A phenylalanine in a loop, with a tyrosine on the short helix just beyond it, marked this site on a tail fiber assembly protein from Enterobacteriaceae. The binder was an 84-residue minibinder. Every effect on binding described here was a computed judgment of a predicted interface, so neither structures nor outcomes were measured.

Target sequence: MTTYFSATTRGFYPDAFKSDYDAAGTWPADAIEVTDAQWKEYTGAAPDGKQLGSDSSGAPVWVDIPSLPSDVLYEQELNEINSDYEKDISDLVLKYSRAGLFDDGTEASKKAELFSALQARQTKYTSDLNELDIKYGA

Starting design: SDYKFVRAPVRFKAKRRFRVASYKVFDENGKEIEVGGNSAIPSDPDVSGGFNNYTDALDVRYTLDFMVPASAKSIRLEFEIEEI

Modelled complex:
Amino acid sequence: MTTYFSATTRGFYPDAFKSDYDAAGTWPADAIEVTDAQWKEYTGAAPDGKQLGSDSSGAPVWVDIPSLPSDVLYEQELNEINSDYEKDISDLVLKYSRAGLFDDGTEASKKAELFSALQARQTKYTSDLNELDIKYGA
Amino acid sequence: SDYKFVRAPVRFKAKRRFRVASYKVFDENGKEIEVGGNSAIPSDPDVSGGFNNYTDALDVRYTLDFMVPASAKSIRLEFEIEEI
């Protein structure tokens, strides 16, 4: 099977289907032929710490996973902090509502405990945001 | 011919840096179809590369182009996502 690789798309393109890719407008201009061994290796699992890249000739090779820019890392960690907070708050709000709806005589004590838990969770959220800002120099 | 061209738009969202490591295609009977090509072209101008690459973006769209046997009545895609 004759297959091509594009360094731009990092995809593999069988020659047998070139007319279909051409009709779709997606056959890459930088396609180079690769061996069956290259195709098998680079469509398989990457080695630990590696990702698919290209060499100076446009051929497939394993390259180191690059470090992310700090603004991208900041956004990722912020998304995690916000997501965890929203989940934890939703759980507390549900428990607070159930303490009233299914009151067995303990509504006031349950709500007092949940209010304290909410305040603690909000303090953790503020702390997490502050630590994130310090970590990334904001 | 014995094959048909499939163009599948797909979208992936993650909370941290990730890659689409691989995908598999199954027919209507749950049998894995071995596809000969695997091109994943990002639709977003800020995303470069295809599958098996870690992306800087957390919400990415790709167009997958591949061939399946013409006899397949339906297909199901399974994606392997790796987060770092």
């Amino acid at each position: 099977m004759t297959t091509y690789f594009s360094a731009t798309t990092r995809g593999f393109y069988p020659d047998a289907f070139k007319s279909d890719y051409d009709a779709a407008g997606t056959w890459p201009a930088d396609a180079i032929e690769v061996t069956d061994a290259q195709w098998k290796e680079y469509t398989g699992a990457a080695p630990d710490g590696k990702q698919l890249g290209s060499d100076s000739s446009g051929a497939p090779v394993w390259v180191d996973i690059p470090s992310l820019p700090s603004d991208v890392l900041y956004e990722q960690e912020l998304n995690e902090i916000n997501s965890d907070y929203e989940k934890d708050i939703s759980d507390l709000v549900l428990k607070y509502s159930r303490a009233g709806l299914f009151d067995d005589g303990t509504e006031a004590s349950k709500k007092a405990e949940l209010f304290s838990a909410l305040q603690a969770r909000q303090t953790k959220y503020t702390s997490d945001l502050n630590e994130l800002d310090i970590k990334y120099g904001a | 011919s014995d094959y048909k061209f499939v163009r599948a738009p797909v979208r992936f969202k993650a909370k941290r840096r990730f890659r689409v490591a691989s995908y598999k295609v199954f027919d209507e009977n749950g049998k894995e179809i071995e596809v000969g090509g695997n091109s994943a072209i990002p639709s977003d101008p800020d995303v470069s590369g295809g599958f098996n690459n870690y992306t800087d973006a957390l919400d990415v769209r790709y167009t997958l182009d591949f061939m399946v046997p013409a006899s397949a009545k339906s297909i199901r895609l399974e994606f392997e996502i790796e987060e770092i």

At the start, that phenylalanine, target F17, lay against binder Y3 and M67, while binder F5 and D65 met target Y21. Binder S39 rested on target Y13, the binder loop from N52 to Y54 hydrogen-bonded to target Q51 and L52, and binder R16 formed a salt bridge with target E80. This served as the first working design.

In trial 1, R17L+R19W+S39L was predicted to diminish binding and was dropped. Binder R17 and R19 had hydrogen-bonded to the backbone of target P66 and K50, and binder S39 had touched target Y13. The variant could not be placed reliably on the target, so losing the arginine bonds was only a possible cause.

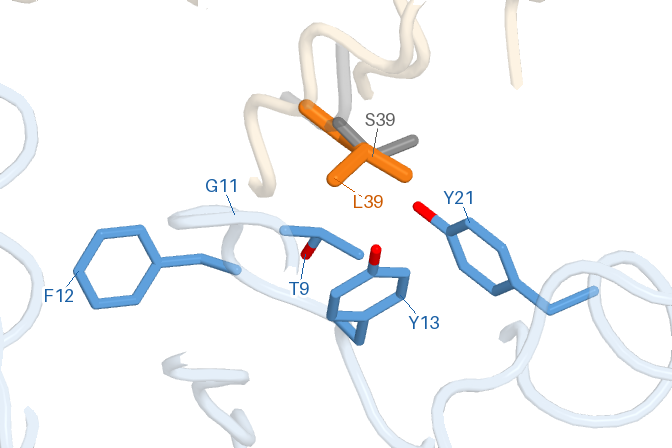
S39L is shown near target F12, Y13 and Y21, with the old side chain gray, the new one orange and target residues blue. Here and below, any dashes link polar atoms that lie close in one sampled model; a bond that most other predictions lack is treated as absent in the text.

Trial 2, G36F, left predicted binding about the same and was not kept. The loop glycine had grazed target P14, whereas the phenylalanine reached target M1 and F17. Binder R7 lost its hydrogen bond to the backbone of target A24, which may have offset the added packing.

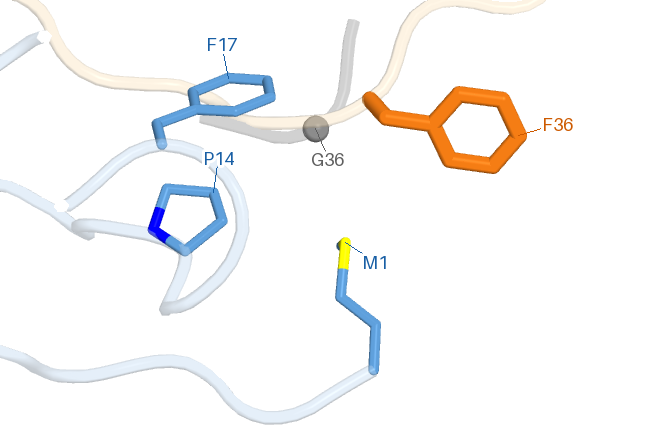
G36F is shown with target M1, P14 and F17.

K15R+D56M+D65I, in trial 3, also made little difference to predicted binding and was set aside. Binder R15 formed a salt bridge with target D84, but M56 gave up the aspartate's contact with target L68. As the pose shifted, binder position 65 moved from target Y21 and T26 to F17. Contacts seemed to be traded without net benefit.

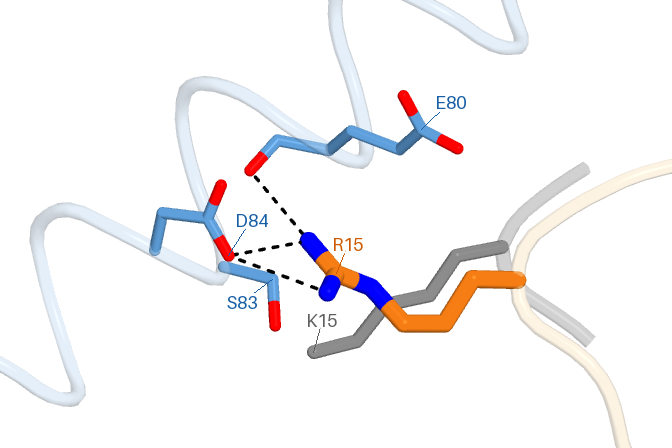
K15R appears beside target E80, S83 and D84.

Predicted binding held level with F5R+R17I+D65N in trial 4, so the start remained the working design. Binder F5 had packed against target D20, Y21 and A24, while the arginine paired with D20 and lay along target F17, as did binder N65. Binder I17 stayed on target L68 and exchanged a hydrogen bond to target P66 for one from its own backbone to target Q76.

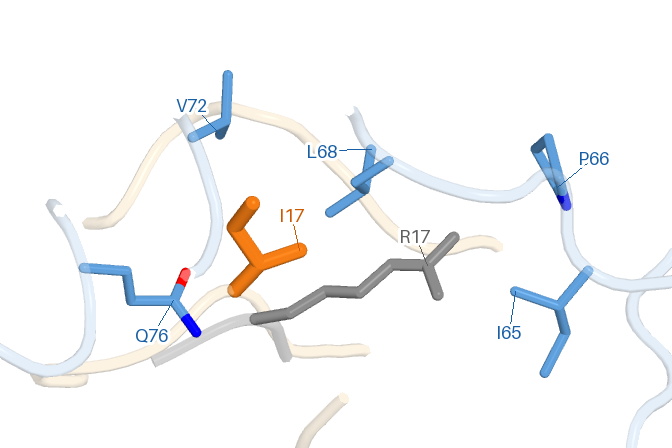
R17I is shown with target P66, L68 and Q76.

Trial 5, Y3F+N38Y+Y54E, was predicted to diminish binding and was discarded. Binder Y3 and Y54 had rested on target F17 and I65, and binder N38 had shared a backbone hydrogen bond with target F12. A glutamate might sit poorly against a nonpolar isoleucine, but the modelled complex was too uncertain to show what happened.

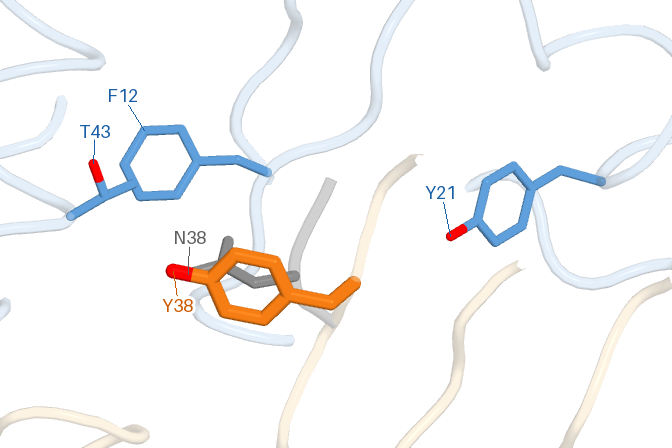
N38Y is drawn among target F12, Y21 and T43.

In trial 6, S48P+N53V+D65I was predicted to boost binding and became the working design. Binder P48 brushed target T9, where the serine had made no lasting contact. Binder V53 exchanged a hydrogen bond to the backbone of target L52 for packing against target R10, and binder I65, on the fourth strand, met target F17. The pose shifted, bringing binder F5 onto F17 and binder R7 into a salt bridge with target D20. Since D65I and a similar shift had brought no gain in trial 3, the loop changes may have mattered, though neither was isolated here.

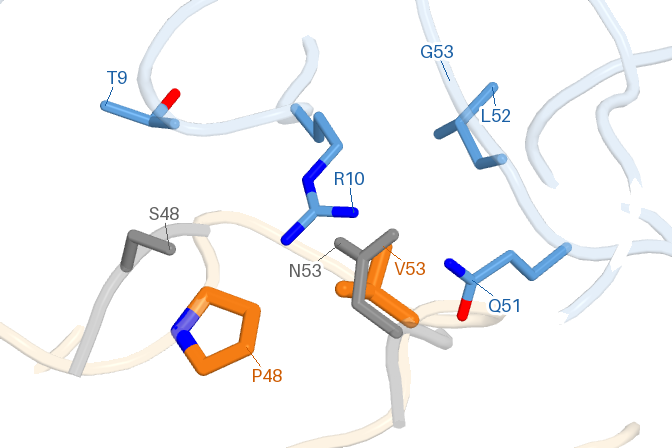
N53V and S48P are shown with target T9, R10 and L52.

R7L alone, in trial 7, was predicted to boost binding greatly and was carried forward. The arginine, on the binder's first strand, had lain against target F17 and paired with target D20. Leucine kept the ring contact without the salt bridge, suggesting that a compact nonpolar side chain suited this aromatic surface better than a long charged one. Elsewhere, binder Y23 and N38 gained hydrogen bonds to target T43, and binder S39 switched its bond from target Y21 to the backbone of target F12.

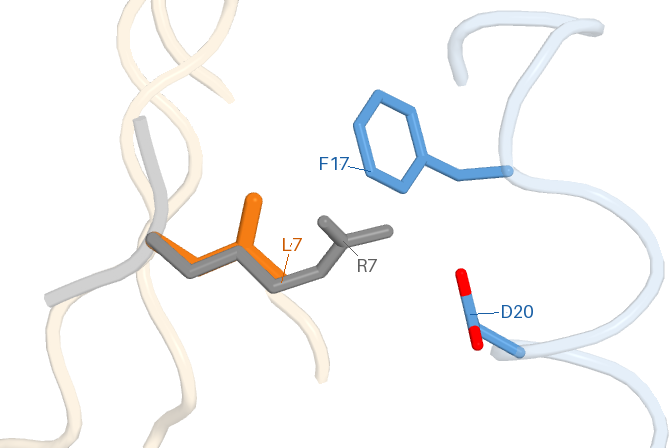
R7L appears next to target F17 and D20.

Trial 8 combined L7V+P45H+I84Y, with no appreciable effect on predicted binding, and was not adopted. Valine still met target F17, consistent with a nonpolar preference there. Binder H45 lost the proline's faint touch on target T26. At the binder's C-terminus, Y84 kept target L68 and added contacts with target I65 and P66, without lifting the combination.

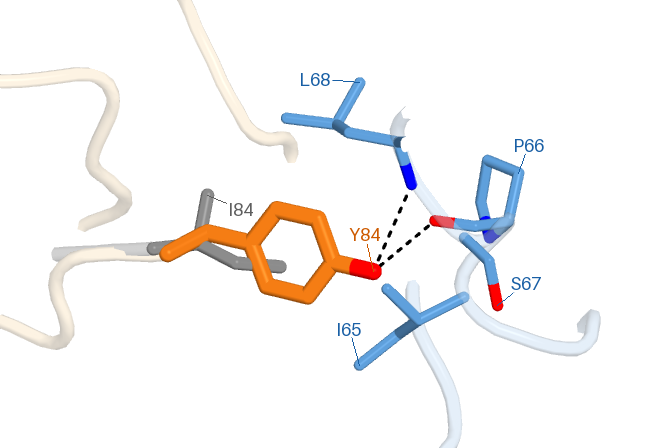
I84Y is shown along target I65, P66, S67 and L68.

The single change N38H, in trial 9, was predicted to diminish binding, so the asparagine stayed. Histidine reproduced this loop residue's contacts with target W39 and T43, which therefore did not explain the result. Binder Y23 did lose its hydrogen bond to the backbone of target T43, perhaps because the ring disturbed the local fit.

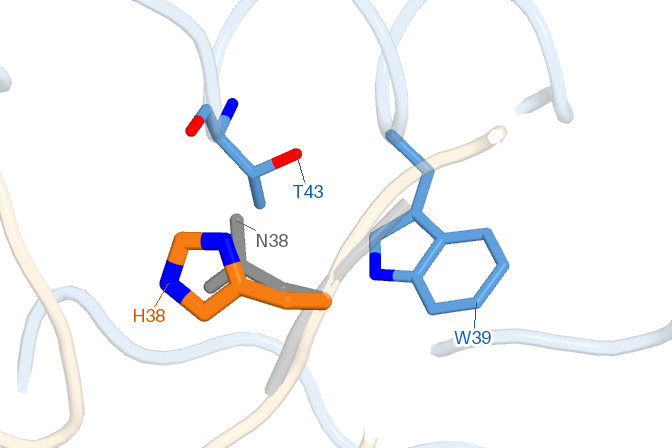
N38H is shown with target W39 and T43.

For P45L+V53D+I65F, in trial 10, the prediction was sharply diminished binding, and the working design stood. Binder P45 had skimmed target T26, V53 had lain on target R10, and binder I65 had contacted target F17 and Y21. No dependable pose emerged. Crowding of those target rings by phenylalanine was plausible but could not be separated from the other changes.

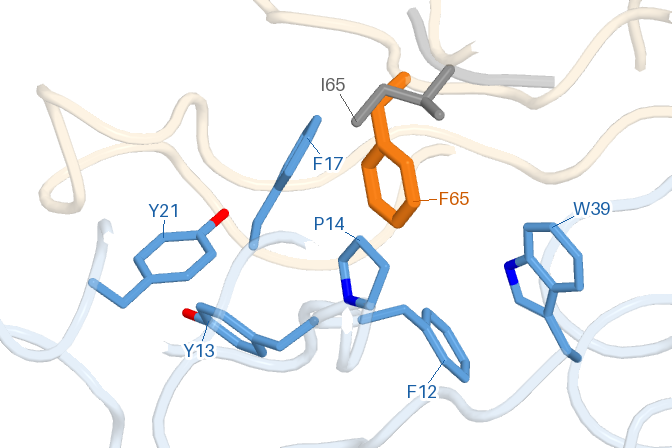
I65F is drawn among target F12, F17, Y21 and W39.

Trial 11, I41T+G49S+I84Q, was predicted to diminish binding and went no further. Binder T41 replaced nonpolar packing on target Y21 with a hydrogen bond. Binder S49 kept the backbone bond to target T9 and added a bond to target Y13, while Q84 reached the backbone of target P66. Polar groups must shed water to pair up, so the new bonds may not have repaid the lost packing.

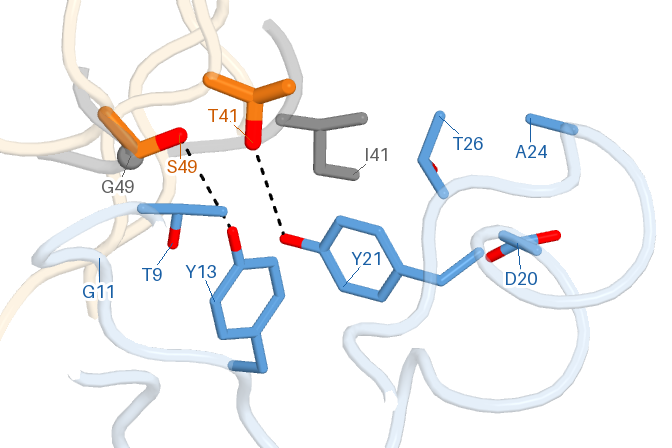
G49S and I41T are shown with target T9, Y13 and Y21.

P42L+P45Q+Y54P followed in trial 12 and was predicted to diminish binding greatly, so it was rejected. Binder L42 lost the proline's contact with target T26, although Q45 now reached target G25 and T26. Binder P54 lay against target Q51, leaving the tyrosine's place on target I65. Removing and inserting prolines may also have altered the backbone shapes available to these segments.

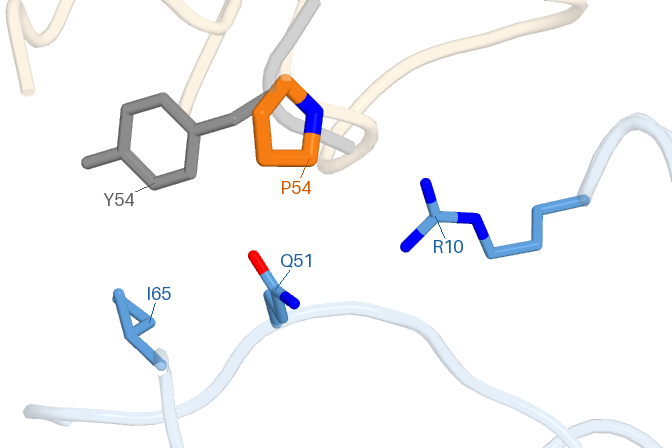
Y54P appears with target R10, Q51 and I65.

In trial 13, F5V by itself was predicted to diminish binding severely, and the phenylalanine was retained. Its ring had covered target M1 and F17, whereas valine met target D20. The binder shifted, and its L7 also came off target F17. Valine was probably too short to hold the first strand on that patch, which the long arginine of trial 4 had been able to reach.

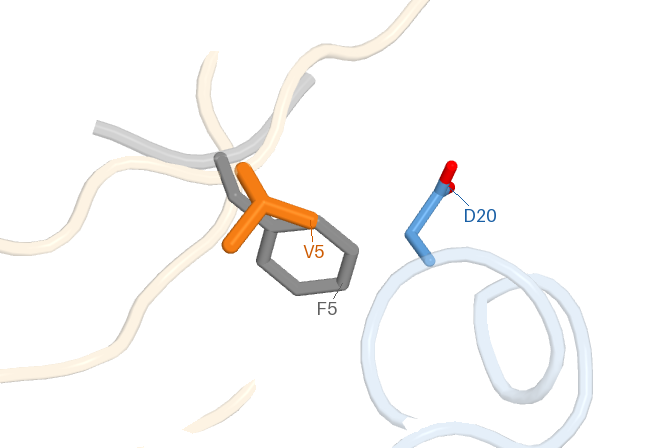
F5V is shown near target D20, with the old binder laid onto the new pose.

Trial 14 made only the change P48T, which was predicted to diminish binding greatly and was not kept. Threonine packed against target T9, which proline had merely brushed, and binder N52 and V53 gained contacts with target Y42 and L52. The contacts did not account for the decline. Proline may have served mainly to hold the loop in a suitable shape.

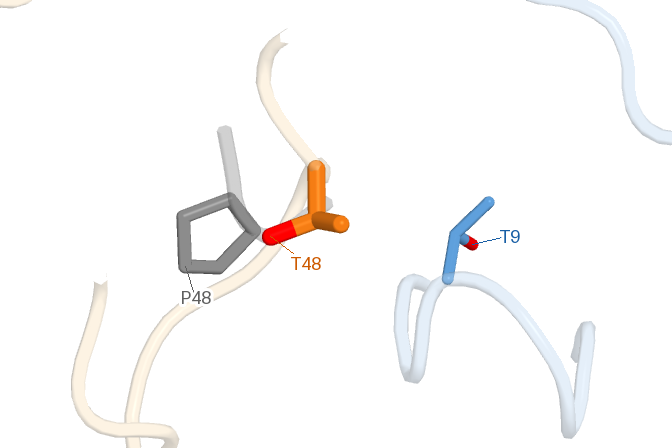
P48T is shown beside target T9.

With N38G+R61E+I65E, in trial 15, binding was predicted to diminish, and the working design was unchanged. Binder G38 left target W39 and T43 for a backbone bond with target F12, and position 61 had no stable contact before or after. Binder E65 sat on target Y21 and T26, much like the original aspartate. The pose shifted and binder F5 and L7 lost target F17, suggesting that the nonpolar cluster had come apart.

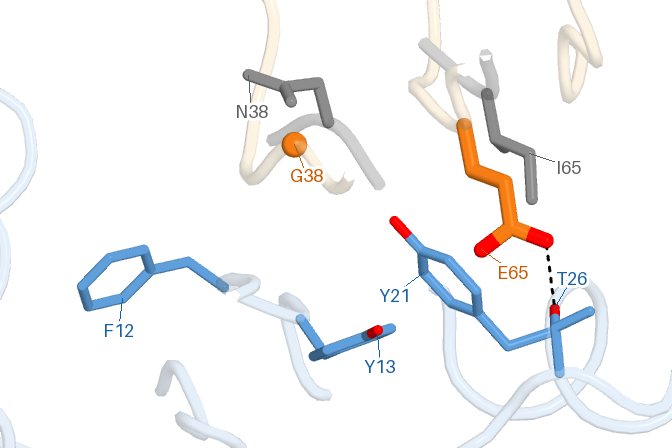
N38G and I65E are shown with target F12, Y13, Y21 and T26, with the old binder laid onto the new pose.

Trial 16, N38S+S39Y+M67Y, was predicted to leave binding much as it was and was not taken up. Binder Y39, on the third strand, spread beyond the serine's contacts to target M1, T3 and Y13. However, binder S38 no longer held target T43, and position 67 moved from target W39 to M1. Gains and losses may have cancelled.

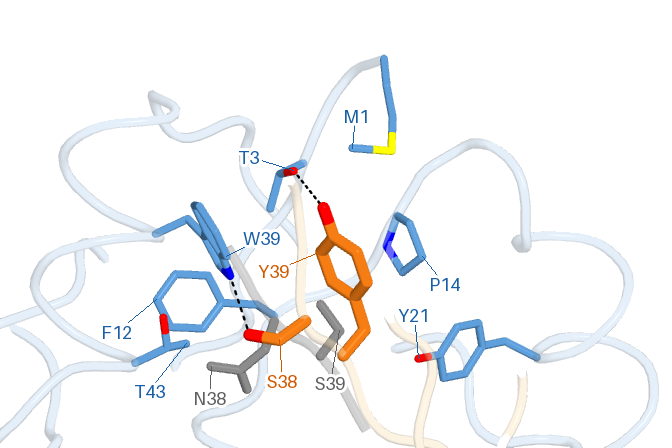
S39Y and N38S are drawn with target M1, T3, F12, P14, W39 and T43.

V35Q+S39W+I84Q, in trial 17, was predicted to boost binding and became the working design. Binder S39 had touched target P14 and hydrogen-bonded to target F12 and W39. The tryptophan packed against all of these and target M1, and hydrogen-bonded to target T3. Binder Q35 lost a slight contact with target K40, Q84 added a bond to the backbone of target P66, and binder P42 and P45 gained contacts with target T26. A broad ring on a largely nonpolar patch was a plausible cause, though the changes were not separated.

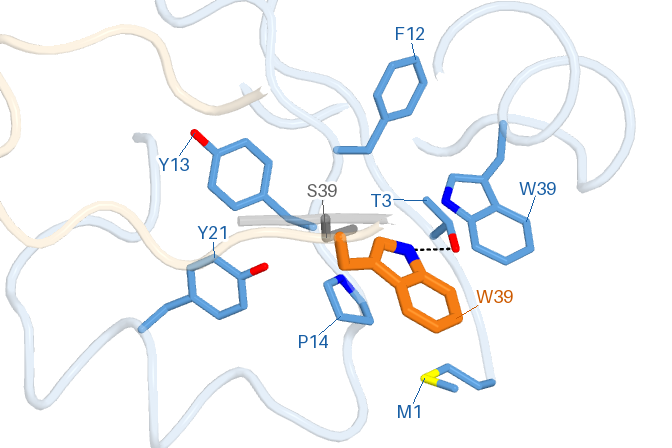
S39W is shown among target M1, T3, F12, P14 and W39.

In trial 18, N38L+W39S+G49S was predicted to diminish binding and was dropped. Binder S39 regained its earlier hydrogen bonds but lost most of the tryptophan's packing. Binder L38 could not make the asparagine's side-chain bond to target T43, and S49 traded the backbone bond with target T9 for a bond to target Y13. This fitted a role for the tryptophan without isolating it.

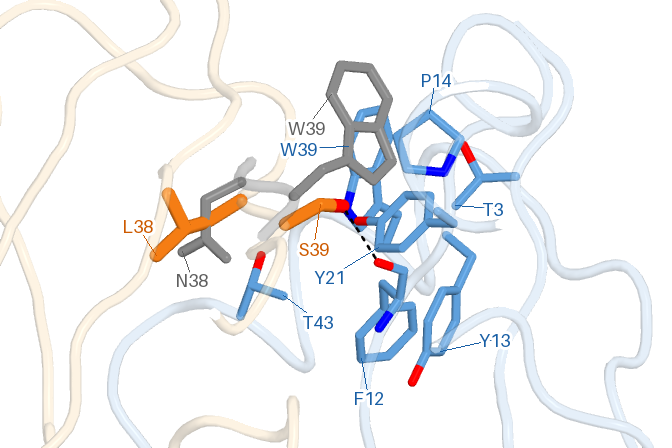
W39S and N38L appear with target T3, F12, P14, W39 and T43.

The best design overall came from trial 17. It carried R7L+V35Q+S39W+S48P+N53V+D65I+I84Q, which together were predicted to boost binding greatly over the start.

Final design: SDYKFVLAPVRFKAKRRFRVASYKVFDENGKEIEQGGNWAIPSDPDVPGGFNVYTDALDVRYTLIFMVPASAKSIRLEFEIEEQ

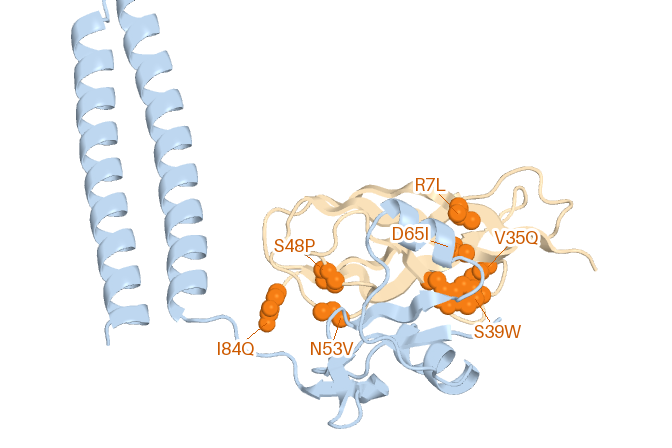
The whole final complex is shown with the target pale blue, the binder pale orange and the side chains that differ from the start as orange spheres.

The predictions favored a binder that surrounded target F17 with nonpolar side chains: phenylalanine at binder position 5, leucine or perhaps valine at 7, and isoleucine at 65, which shared target Y21 with binder I41. They also favored proline at binder position 48, apparently for loop shape. Single changes supported binder F5, L7 and P48, as well as asparagine over histidine at 38, facing target W39 and T43. Support for binder I65, for V53 against target R10 and L52, and for tryptophan at 39 over target M1, F12, P14 and W39 came only from combinations. Around these, the favored design kept a salt bridge from binder R16 to target E80 and backbone hydrogen bonds from binder G49, N52 and Y54 to target T9, L52 and Q51.

On the binder, the predictions argued most clearly against valine at 5, arginine at 7 and threonine at 48. Less certainly, they disfavored an acidic or bulky aromatic residue at 65, serine at 49 and replacement of Y54. Extra contacts alone were a poor guide, as several variants added hydrogen bonds or packing with no gain in predicted binding.